The target is a toxin of the HicA family from Bacteroidales, the toxic half of a bacterial toxin-antitoxin pair known as an addiction module. The site in question spans the edge of a beta sheet, nearby loops and parts of the helices, and the binder is an antibody Fv.

Target sequence: MKVLKVKVVMTILEANGWIHVRTRGDHWIYRKEGEARPIPVPGNPNDDLAIGTLKSIFRQAGITDEDLKNY

Starting design: VH: QVQLQQSGAELVRPGASVTLSCKASGYDFAESFMHWVKQTPVHGLEWIGTILPLPDITAYNQKFKGKAILTAGKSSSTAYMELRSLTSEDSAVYYCTGFADRNRYWGQGTLVTVSA VL: DVVMTQTPLSLPVSLGDQASISCRSSQSLSSSNISRGFHWYLQKPGQSPNLLIYKVSNRASGVPDRFSGSGSGTDFTLKISRVEAEDLGVYFCSQTRYTPYTFGGGTKLEIK

Predicted structure:
């Protein structure tokens, strides 16, 4: 898995049915109906997102390597 | 007990607009997505869009952008859908639907008939 | 848009029969064990749709265990082990993985 910019992660979440519902501080809060936990995405859109955080976000969102192959 | 109560049937002329309502009770309306669905014999079930009342975020099926406008009254726990510039293609049953406590609840449907 | 194709369009049965309904999606809907965006609904005559199975295989509250859902990728199946009179109506599959959310065209379960 390569490093991705925050704005790319936001695009991937939205393509997978997650909706940006609010921003708290530097965190973009995403929700999806039927999923109990929101997903916070930290940072500014042009920043690179740390690999550990990236993996955690994708795990929470149910996003697979297949979903990522065009990014 | 979750209930979604929709407004009554509408008979309207082409070119007019109509606003349908969906009053929710028994769950956290403000923090829950409310969806609207169109049903016709020809096209079956079609998702129109969704609203999250707090903080008033909407997302639409592109097919219905400009046709449907979703709003919500958080204090009254009521979702609204305005259908604009009505044509005969807008004649349908319209449902509101929300998700709470691991189940999906549907309103009873509102029949809209567009007739000259 | 993700196209949901149901077969058969009409399924005549005798009470007590096993019934099987298929739904095929134009894009893969199963990925991980999270957010499987495939569901089944039953619309009985004169009623709103009612959730039957969510996330492929989970029965909604109050749904009898004679209903089961399975599948992955693009191919999904609803089975009814012993059809009862209250099971009659139109079954719809739906997907919520990708926007716009879409529904299958329906399968009418009816007595032969």

Heavy-chain and light-chain residues carry the prefixes H: and L:, and target residues carry none. Numbering runs sequentially along each chain and follows no antibody scheme. All structures and binding effects here are computed, not measured, and may be mistaken.

The site includes the strand residues I19, V21 and R31, a charged loop from K32 to E35, the helical residues A15, N16 and D67, and a loop around G62. At the start, the heavy chain covers the strands and E33, while the light chain meets N16, E35, G62, T64 and D67. Each variant is built on the best design so far, called the working design, and compared with it.

## Variant 1: L:T96->S

Should L:T96->S be adopted, the target is predicted to be held equally tightly. This CDR-L3 residue only grazes K32, whether it is threonine or serine. The edit keeps the hydroxyl and removes a methyl group that appears to do little for the interface. The starting design remains the working design.

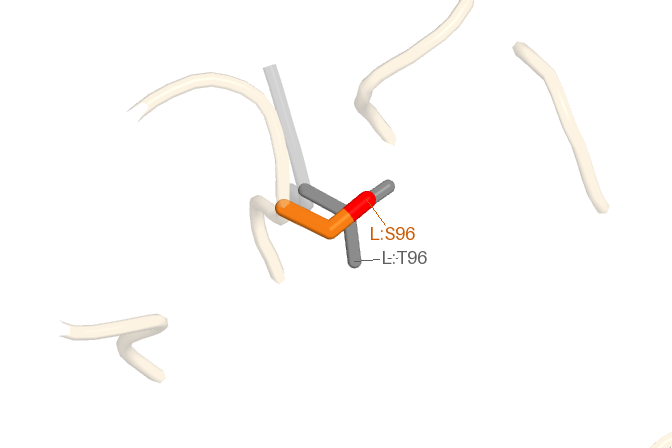
L:T96->S in the close-up colours of gray for the old side chain, orange for the new and blue for the target, though here no target residue is near enough to be drawn. The close-ups each come from a single predicted structure, whose polar contacts are dashed; a bond that most other predictions lack is treated as absent in the text.

## Variant 2: H:A59->E

In the H:A59->E variant, the binder's predicted hold on the target is far weaker. The alanine, in CDR-H2, rests against I19. With glutamate there, the complex cannot be modelled reliably, so the new contacts are unknown. A likely explanation is that a longer, charged side chain fits poorly against a hydrophobic one, where it would give up water without gaining a partner. The alanine stays.

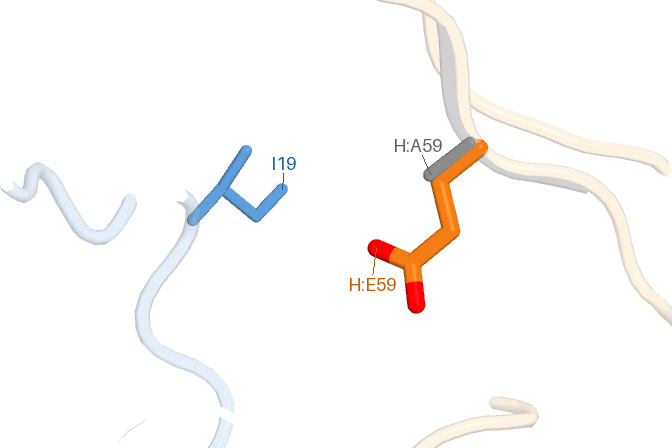
H:A59->E beside I19, with the variant laid onto the earlier design's pose.

## Variant 3: H:F33->V

The H:F33->V edit is predicted to compromise affinity for the target. The phenylalanine of CDR-H1 lies against I19, R31 and E33, a reminder that even charged residues offer carbon chains for a ring to rest on. The valine form yields no trustworthy pose. Its short, branched side chain probably cannot span the same surface, and the edit is dropped.

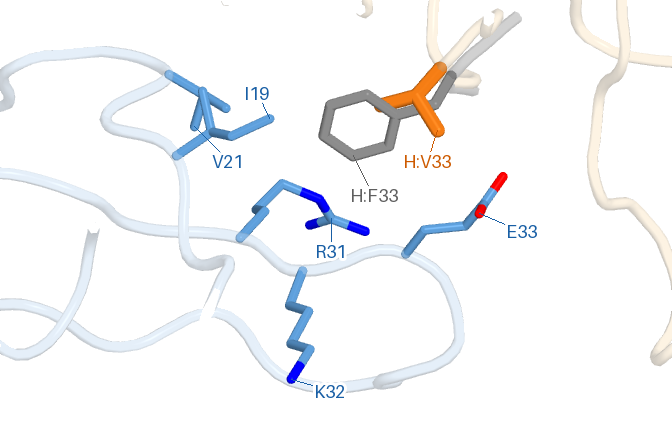
H:F33->V with I19, V21, R31, K32 and E33 of the target.

## Variant 4: H:F99->A and L:I34->F

Engineered into the working design, H:F99->A and L:I34->F are predicted to preserve binding. In CDR-H3, the phenylalanine presses on E33, which alanine hardly reaches. In CDR-L1, the isoleucine contacts E35 and G62, whereas the new ring lies on A61 and G62. The salt bridge from L:K55 to E35 also disappears. The edits could each be harmless or could offset one another, and this variant cannot tell us which. Neither is kept.

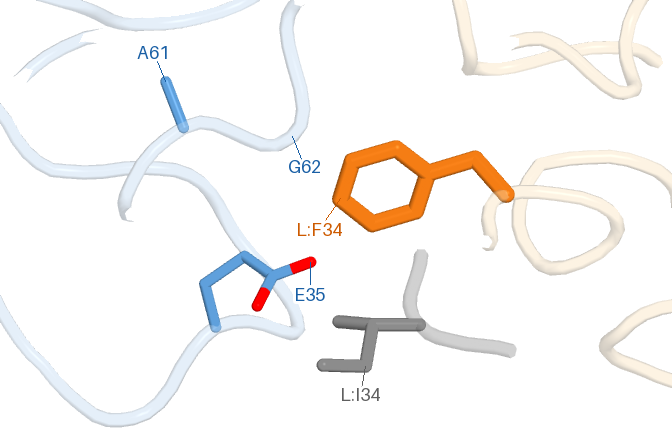
L:I34->F with E35, A61 and G62, the old binder laid onto the new pose.

## Variant 5: L:I34->S

Provided L:I34->S is present, the binder's grip on the target is expected to stay about the same. The small, polar serine gives up the isoleucine's packing on E35 and G62 and finds no lasting contact of its own. The L:K55 salt bridge to E35 is lost again. These interactions seem to contribute little, perhaps because water readily replaces them. The working design is unchanged.

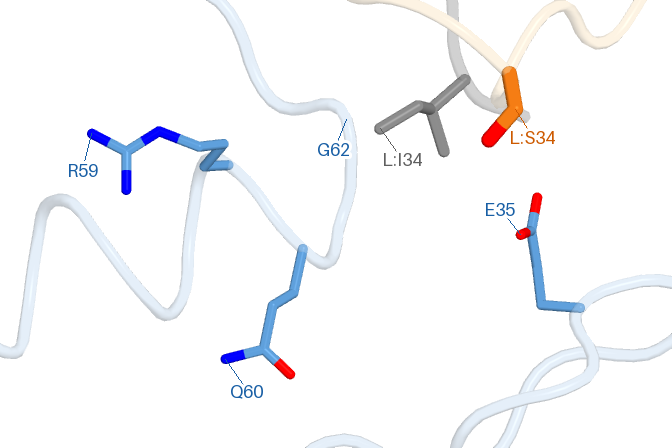
L:I34->S with E35, R59, Q60 and G62 of the target.

## Variant 6: L:R97->K

Against the target, the L:R97->K form is predicted to perform better than the working design. The arginine in CDR-L3 hydrogen bonds to N16 and forms a salt bridge with D67. Lysine keeps that salt bridge and, in place of the N16 bond, makes a hydrogen bond to the backbone of G62. Its own backbone now bonds to K32, as does that of L:T96. Meanwhile L:I34 comes off G62, and L:K55 loses its salt bridge to E35.

The charge is the same, so the gain probably comes from shape: lysine's compact tip may let the loop settle closer to K32 while still reaching D67. This variant becomes the working design.

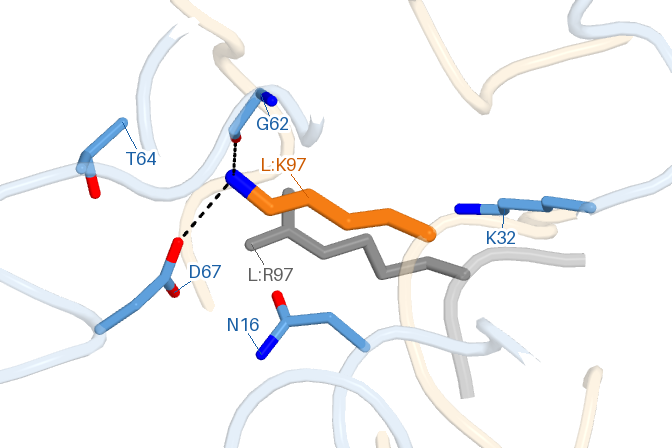
L:R97->K with N16, K32, G62, T64 and D67 of the target.

## Variant 7: L:S31->N

Should L:S31->N be adopted, the modelled hold on the target is about as tight as before. In the current working design, this CDR-L1 serine only brushes G62 and T64. The longer asparagine hydrogen bonds to the backbone of G62 and leans on T64. The added contacts bring no clear benefit, possibly because a new hydrogen bond often just replaces one to water. The serine stays.

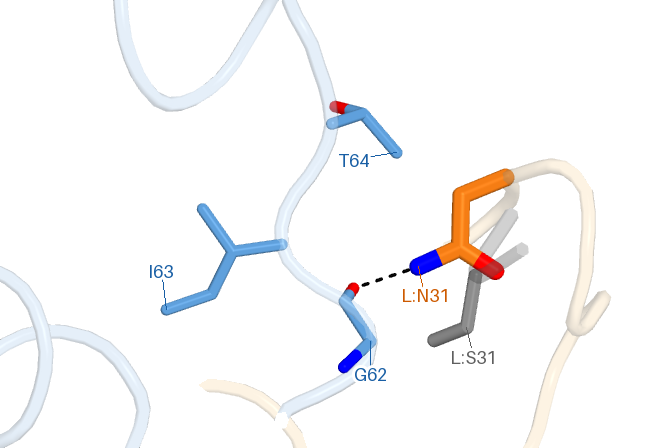
L:S31->N with G62, I63 and T64 of the target.

## Variant 8: H:F33->I and L:Y101->H

In the variant carrying H:F33->I and L:Y101->H, the predicted hold on the target is far weaker. The first edit removes the ring that covers I19, R31 and E33, and the second replaces a CDR-L3 tyrosine that scarcely meets G17. No dependable pose emerges. Given the valine result, the lost phenylalanine is the natural suspect, but the histidine may share the blame. Both edits are discarded.

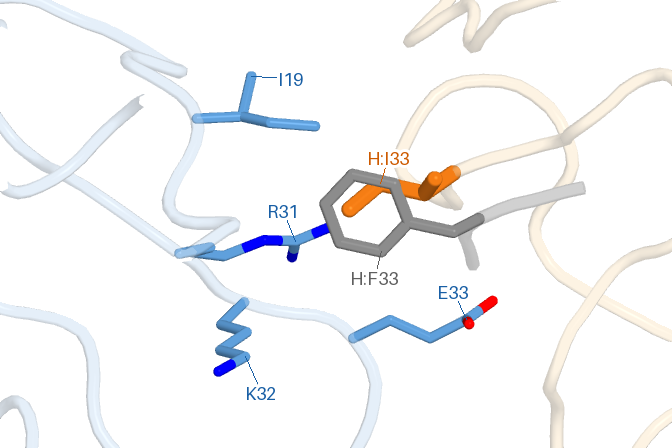
H:F33->I with I19, R31, K32 and E33 of the target.

## Variant 9: L:Y98->G

The L:Y98->G edit is predicted to spare affinity for the target. The tyrosine in CDR-L3 lies against N16 and D67 and hydrogen bonds to D67, while glycine only skims A15, N16 and G17. Other contacts shift as well: L:K97 gains hydrogen bonds to N16 and, backbone to backbone, to G17, H:F99 reaches G34, and H:A59 leaves I19. A more flexible loop may recover through its neighbours what the ring supplied. With no net gain, the tyrosine remains.

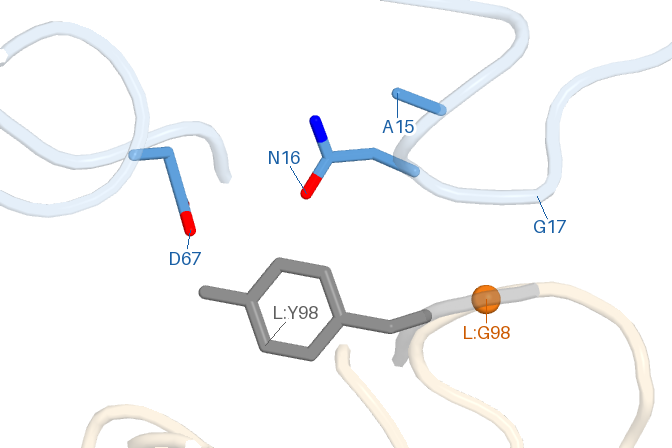
L:Y98->G with A15, N16, G17 and D67 of the target.

## Variant 10: H:F99->L

Engineered into the working design, H:F99->L tightens predicted binding. Leucine packs against E33 just as phenylalanine does, and the only new contact is on the other chain, between L:S32 and G62. The contacts therefore do not fully explain the gain. Leucine may simply fit better beside E33, which is also engaged by H:H35 and H:R104. The edit joins L:R97->K in the working design.

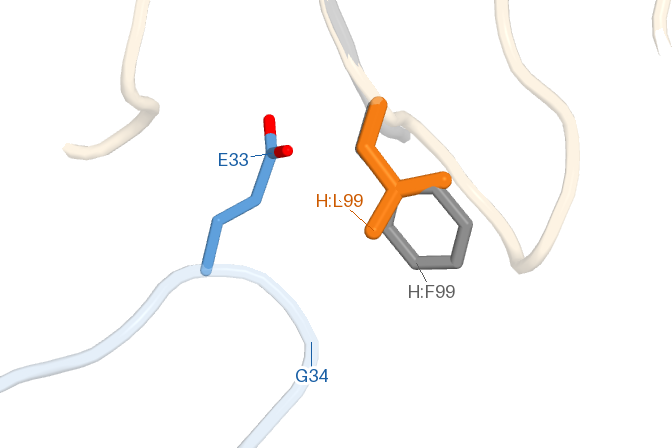
H:F99->L with E33 and G34 of the target.

## Variant 11: H:E31->D and H:G98->Y

Provided H:E31->D and H:G98->Y are both present, the binder's grip is expected to hold steady. In CDR-H1, aspartate keeps the glutamate's salt bridge to R31 and the hydrogen bond from its own backbone to the same residue, so either acid seems able to reach. In CDR-H3, the glycine sits at the fringe of E33, and the much larger tyrosine makes no consistent contact with the target. L:S32 loses its packing on G62. Neither edit is carried forward.

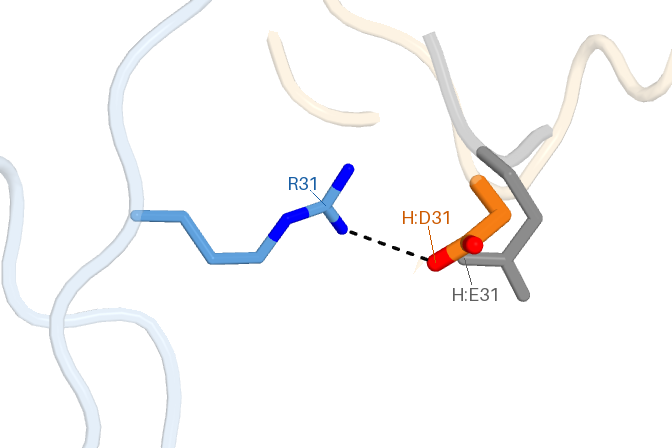
H:E31->D with R31 of the target.

## Variant 12: L:S31->Y and L:K97->T

Against the target, the form with L:S31->Y and L:K97->T is predicted to do worse than the working design. The tyrosine finds no stable contact where serine brushed G62 and T64. Threonine keeps the backbone hydrogen bond to K32, but it is short and uncharged, and both the D67 salt bridge and the bond to G62 vanish. New packing on G62 by L:I34 and L:S35 does not make up the difference. Losing the lysine is the likelier cause, though the edits are not separated here. Both are rejected.

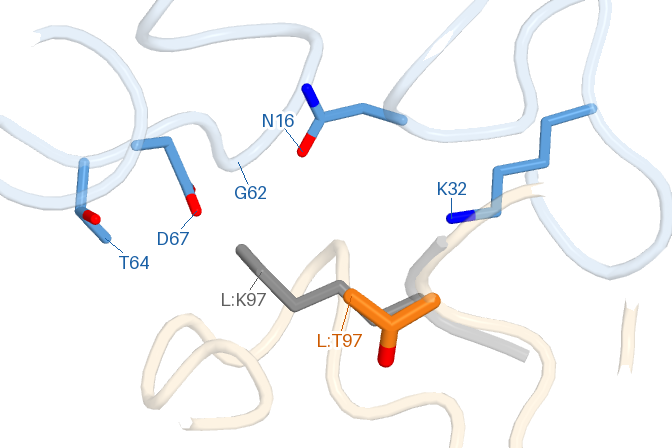
L:K97->T with N16, K32, G62, T64 and D67 of the target.

## Variant 13: L:Y98->T

Should L:Y98->T be adopted, the target is expected to be held just as tightly. Threonine gives up the tyrosine's packing on N16 and D67 and its hydrogen bond to D67, and merely grazes A15 and N16. Elsewhere, L:R36 gains a salt bridge to E35, while H:H35 stops packing on E33 and L:S32 leaves G62. Taken with the glycine result, this suggests that the ring is dispensable despite looking well connected. The working design stays as it is.

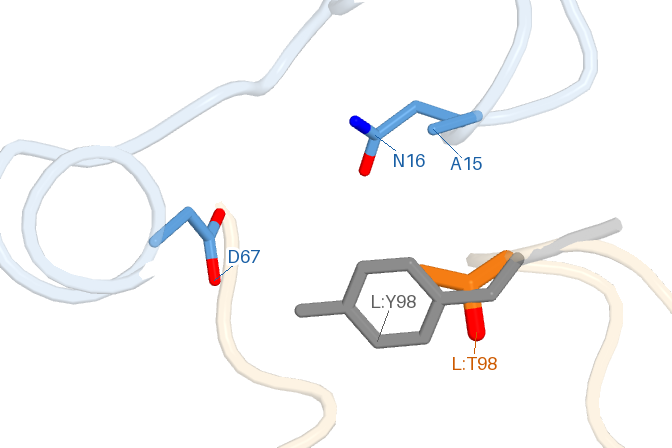
L:Y98->T with A15, N16 and D67 of the target.

## Variant 14: H:P55->L and L:K97->T

In the variant combining H:P55->L and L:K97->T, the computed hold on the target is weaker. In CDR-H2, leucine packs against V21, which the proline now hardly reaches. The threonine loses the lysine's bonds to K32, G62 and D67 and stays only loosely near A15, N16, G17 and K32, although L:T99 gains a hydrogen bond to the backbone of E14. L:K97->T has now accompanied a loss with different partner edits, which points to the lysine without isolating it. Neither edit is kept.

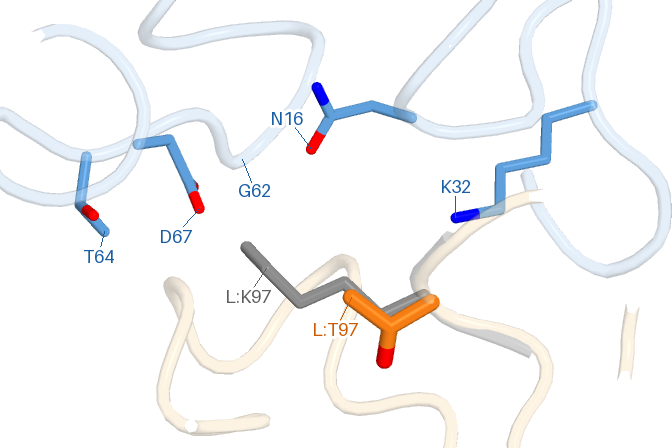
L:K97->T with the target's N16, K32, G62, T64 and D67.

## Variant 15: L:Y101->F

The L:Y101->F edit leaves predicted affinity about where it is. The tyrosine has only slight contact with G17 and K32, and phenylalanine has none that persists. The hydroxyl thus appears unimportant, though this says little about the ring, which histidine replaced in variant 8. The tyrosine is retained.

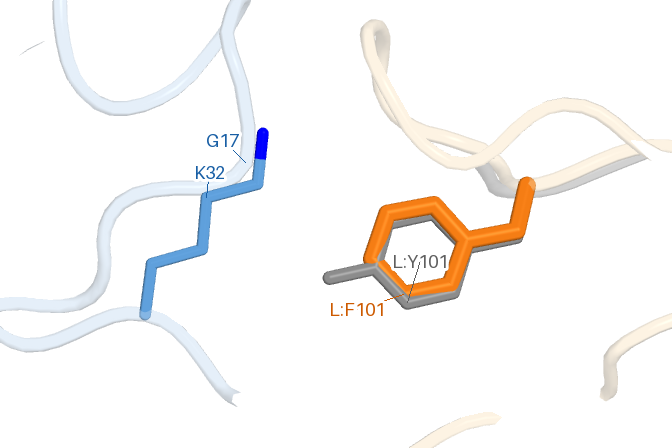
L:Y101->F with G17 and K32 of the target.

## Variant 16: H:F33->Q

Engineered into the working design, H:F33->Q is predicted to loosen binding. Glutamine still rests on E33 but no longer covers I19 or R31. The losses spread, as H:E31 gives up its salt bridge and hydrogen bond to R31 and H:A59 leaves I19. New hydrogen bonds from L:K55 to the backbone of G34 and from L:T99 to that of E14 do not compensate.

Valine, isoleucine and glutamine all lack a broad, flat face, which suggests that the ring both covers this patch and helps seat its neighbours. The phenylalanine stays.

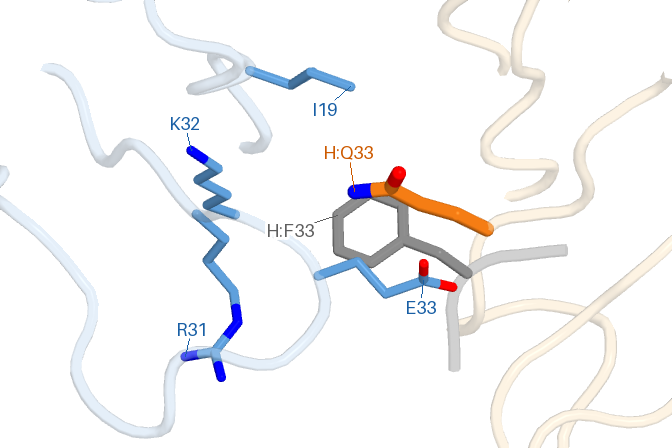
H:F33->Q with I19, R31, K32 and E33 of the target.

## Variant 17: L:R36->T and L:T99->S

Provided L:R36->T and L:T99->S are both present, the binder's hold is predicted to tighten. Neither arginine nor threonine at L:36, in CDR-L1, has a lasting target contact here. In CDR-L3, serine keeps the threonine's backbone-to-backbone hydrogen bond with A15 but loses its packing there. The gains appear along CDR-L1, where L:N33 now lies against R59 and L:I34 against E35 and G62, while L:S32 stops packing on G62. The smaller side chains may let the loops reseat, but neither edit can be credited alone. Both enter the working design.

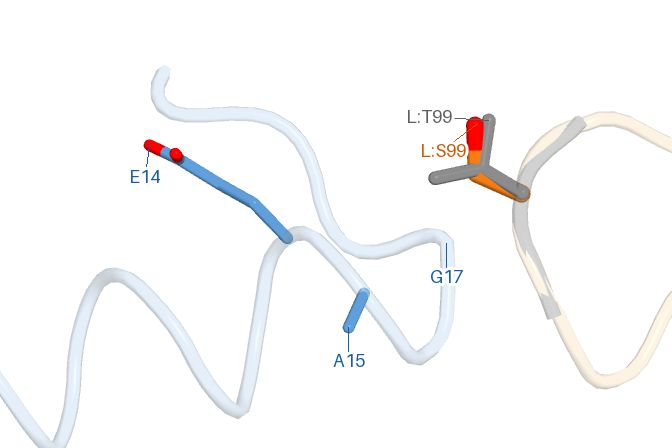
L:T99->S with E14, A15 and G17 of the target.

## The final design

Variant 17 is the best design overall and is predicted to bind far better than the start, with a confidently modelled interface. It carries H:F99->L, L:R36->T, L:R97->K and L:T99->S.

Final design: VH: QVQLQQSGAELVRPGASVTLSCKASGYDFAESFMHWVKQTPVHGLEWIGTILPLPDITAYNQKFKGKAILTAGKSSSTAYMELRSLTSEDSAVYYCTGLADRNRYWGQGTLVTVSA VL: DVVMTQTPLSLPVSLGDQASISCRSSQSLSSSNISTGFHWYLQKPGQSPNLLIYKVSNRASGVPDRFSGSGSGTDFTLKISRVEAEDLGVYFCSQTKYSPYTFGGGTKLEIK

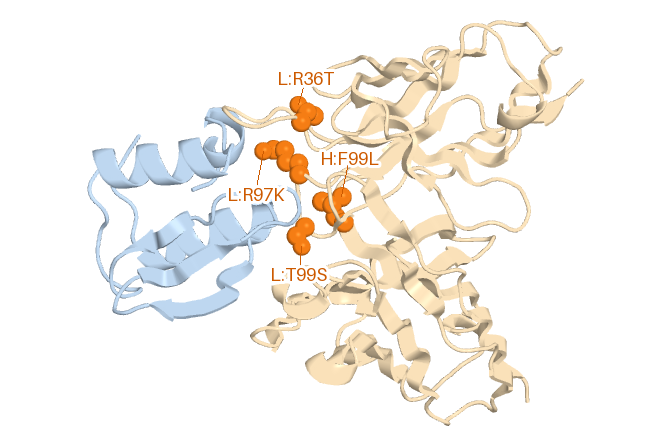
The whole final complex, with the target in pale blue, the binder in pale orange and the side chains that differ from the start as orange spheres.

## What this target wants from a binder

On the heavy chain, the predictions favor an aromatic ring at H:33 across I19, R31 and E33, and a small, uncharged residue at H:59 facing I19. Around E33 they prefer leucine to phenylalanine at H:99, alongside the hydrogen bond from H:H35 and the salt bridge from H:R104. Those last two residues were never edited, nor were H:L52 and H:I57 on V21, so their value is inferred from the structure alone. Either acid seems acceptable at H:31.

On the light chain, the predictions favor a positive charge at L:97 that reaches D67, with lysine ahead of arginine. In the final model, that lysine also hydrogen bonds to N16, the CDR-L3 backbone bonds to K32 and A15, and CDR-L1 lies along R59, G62 and I63. Threonine at L:36 and serine at L:99 are favored as a pair. L:34 and L:98 tolerate very different side chains, and conservative edits at L:31, L:96 and L:101 change little.

The predictions argue against glutamate at H:59, against smaller aliphatic or polar replacements for H:F33, and probably against a short, neutral residue at L:97. They also give little reason to pursue salt bridges to E35, which come and go without a consistent effect.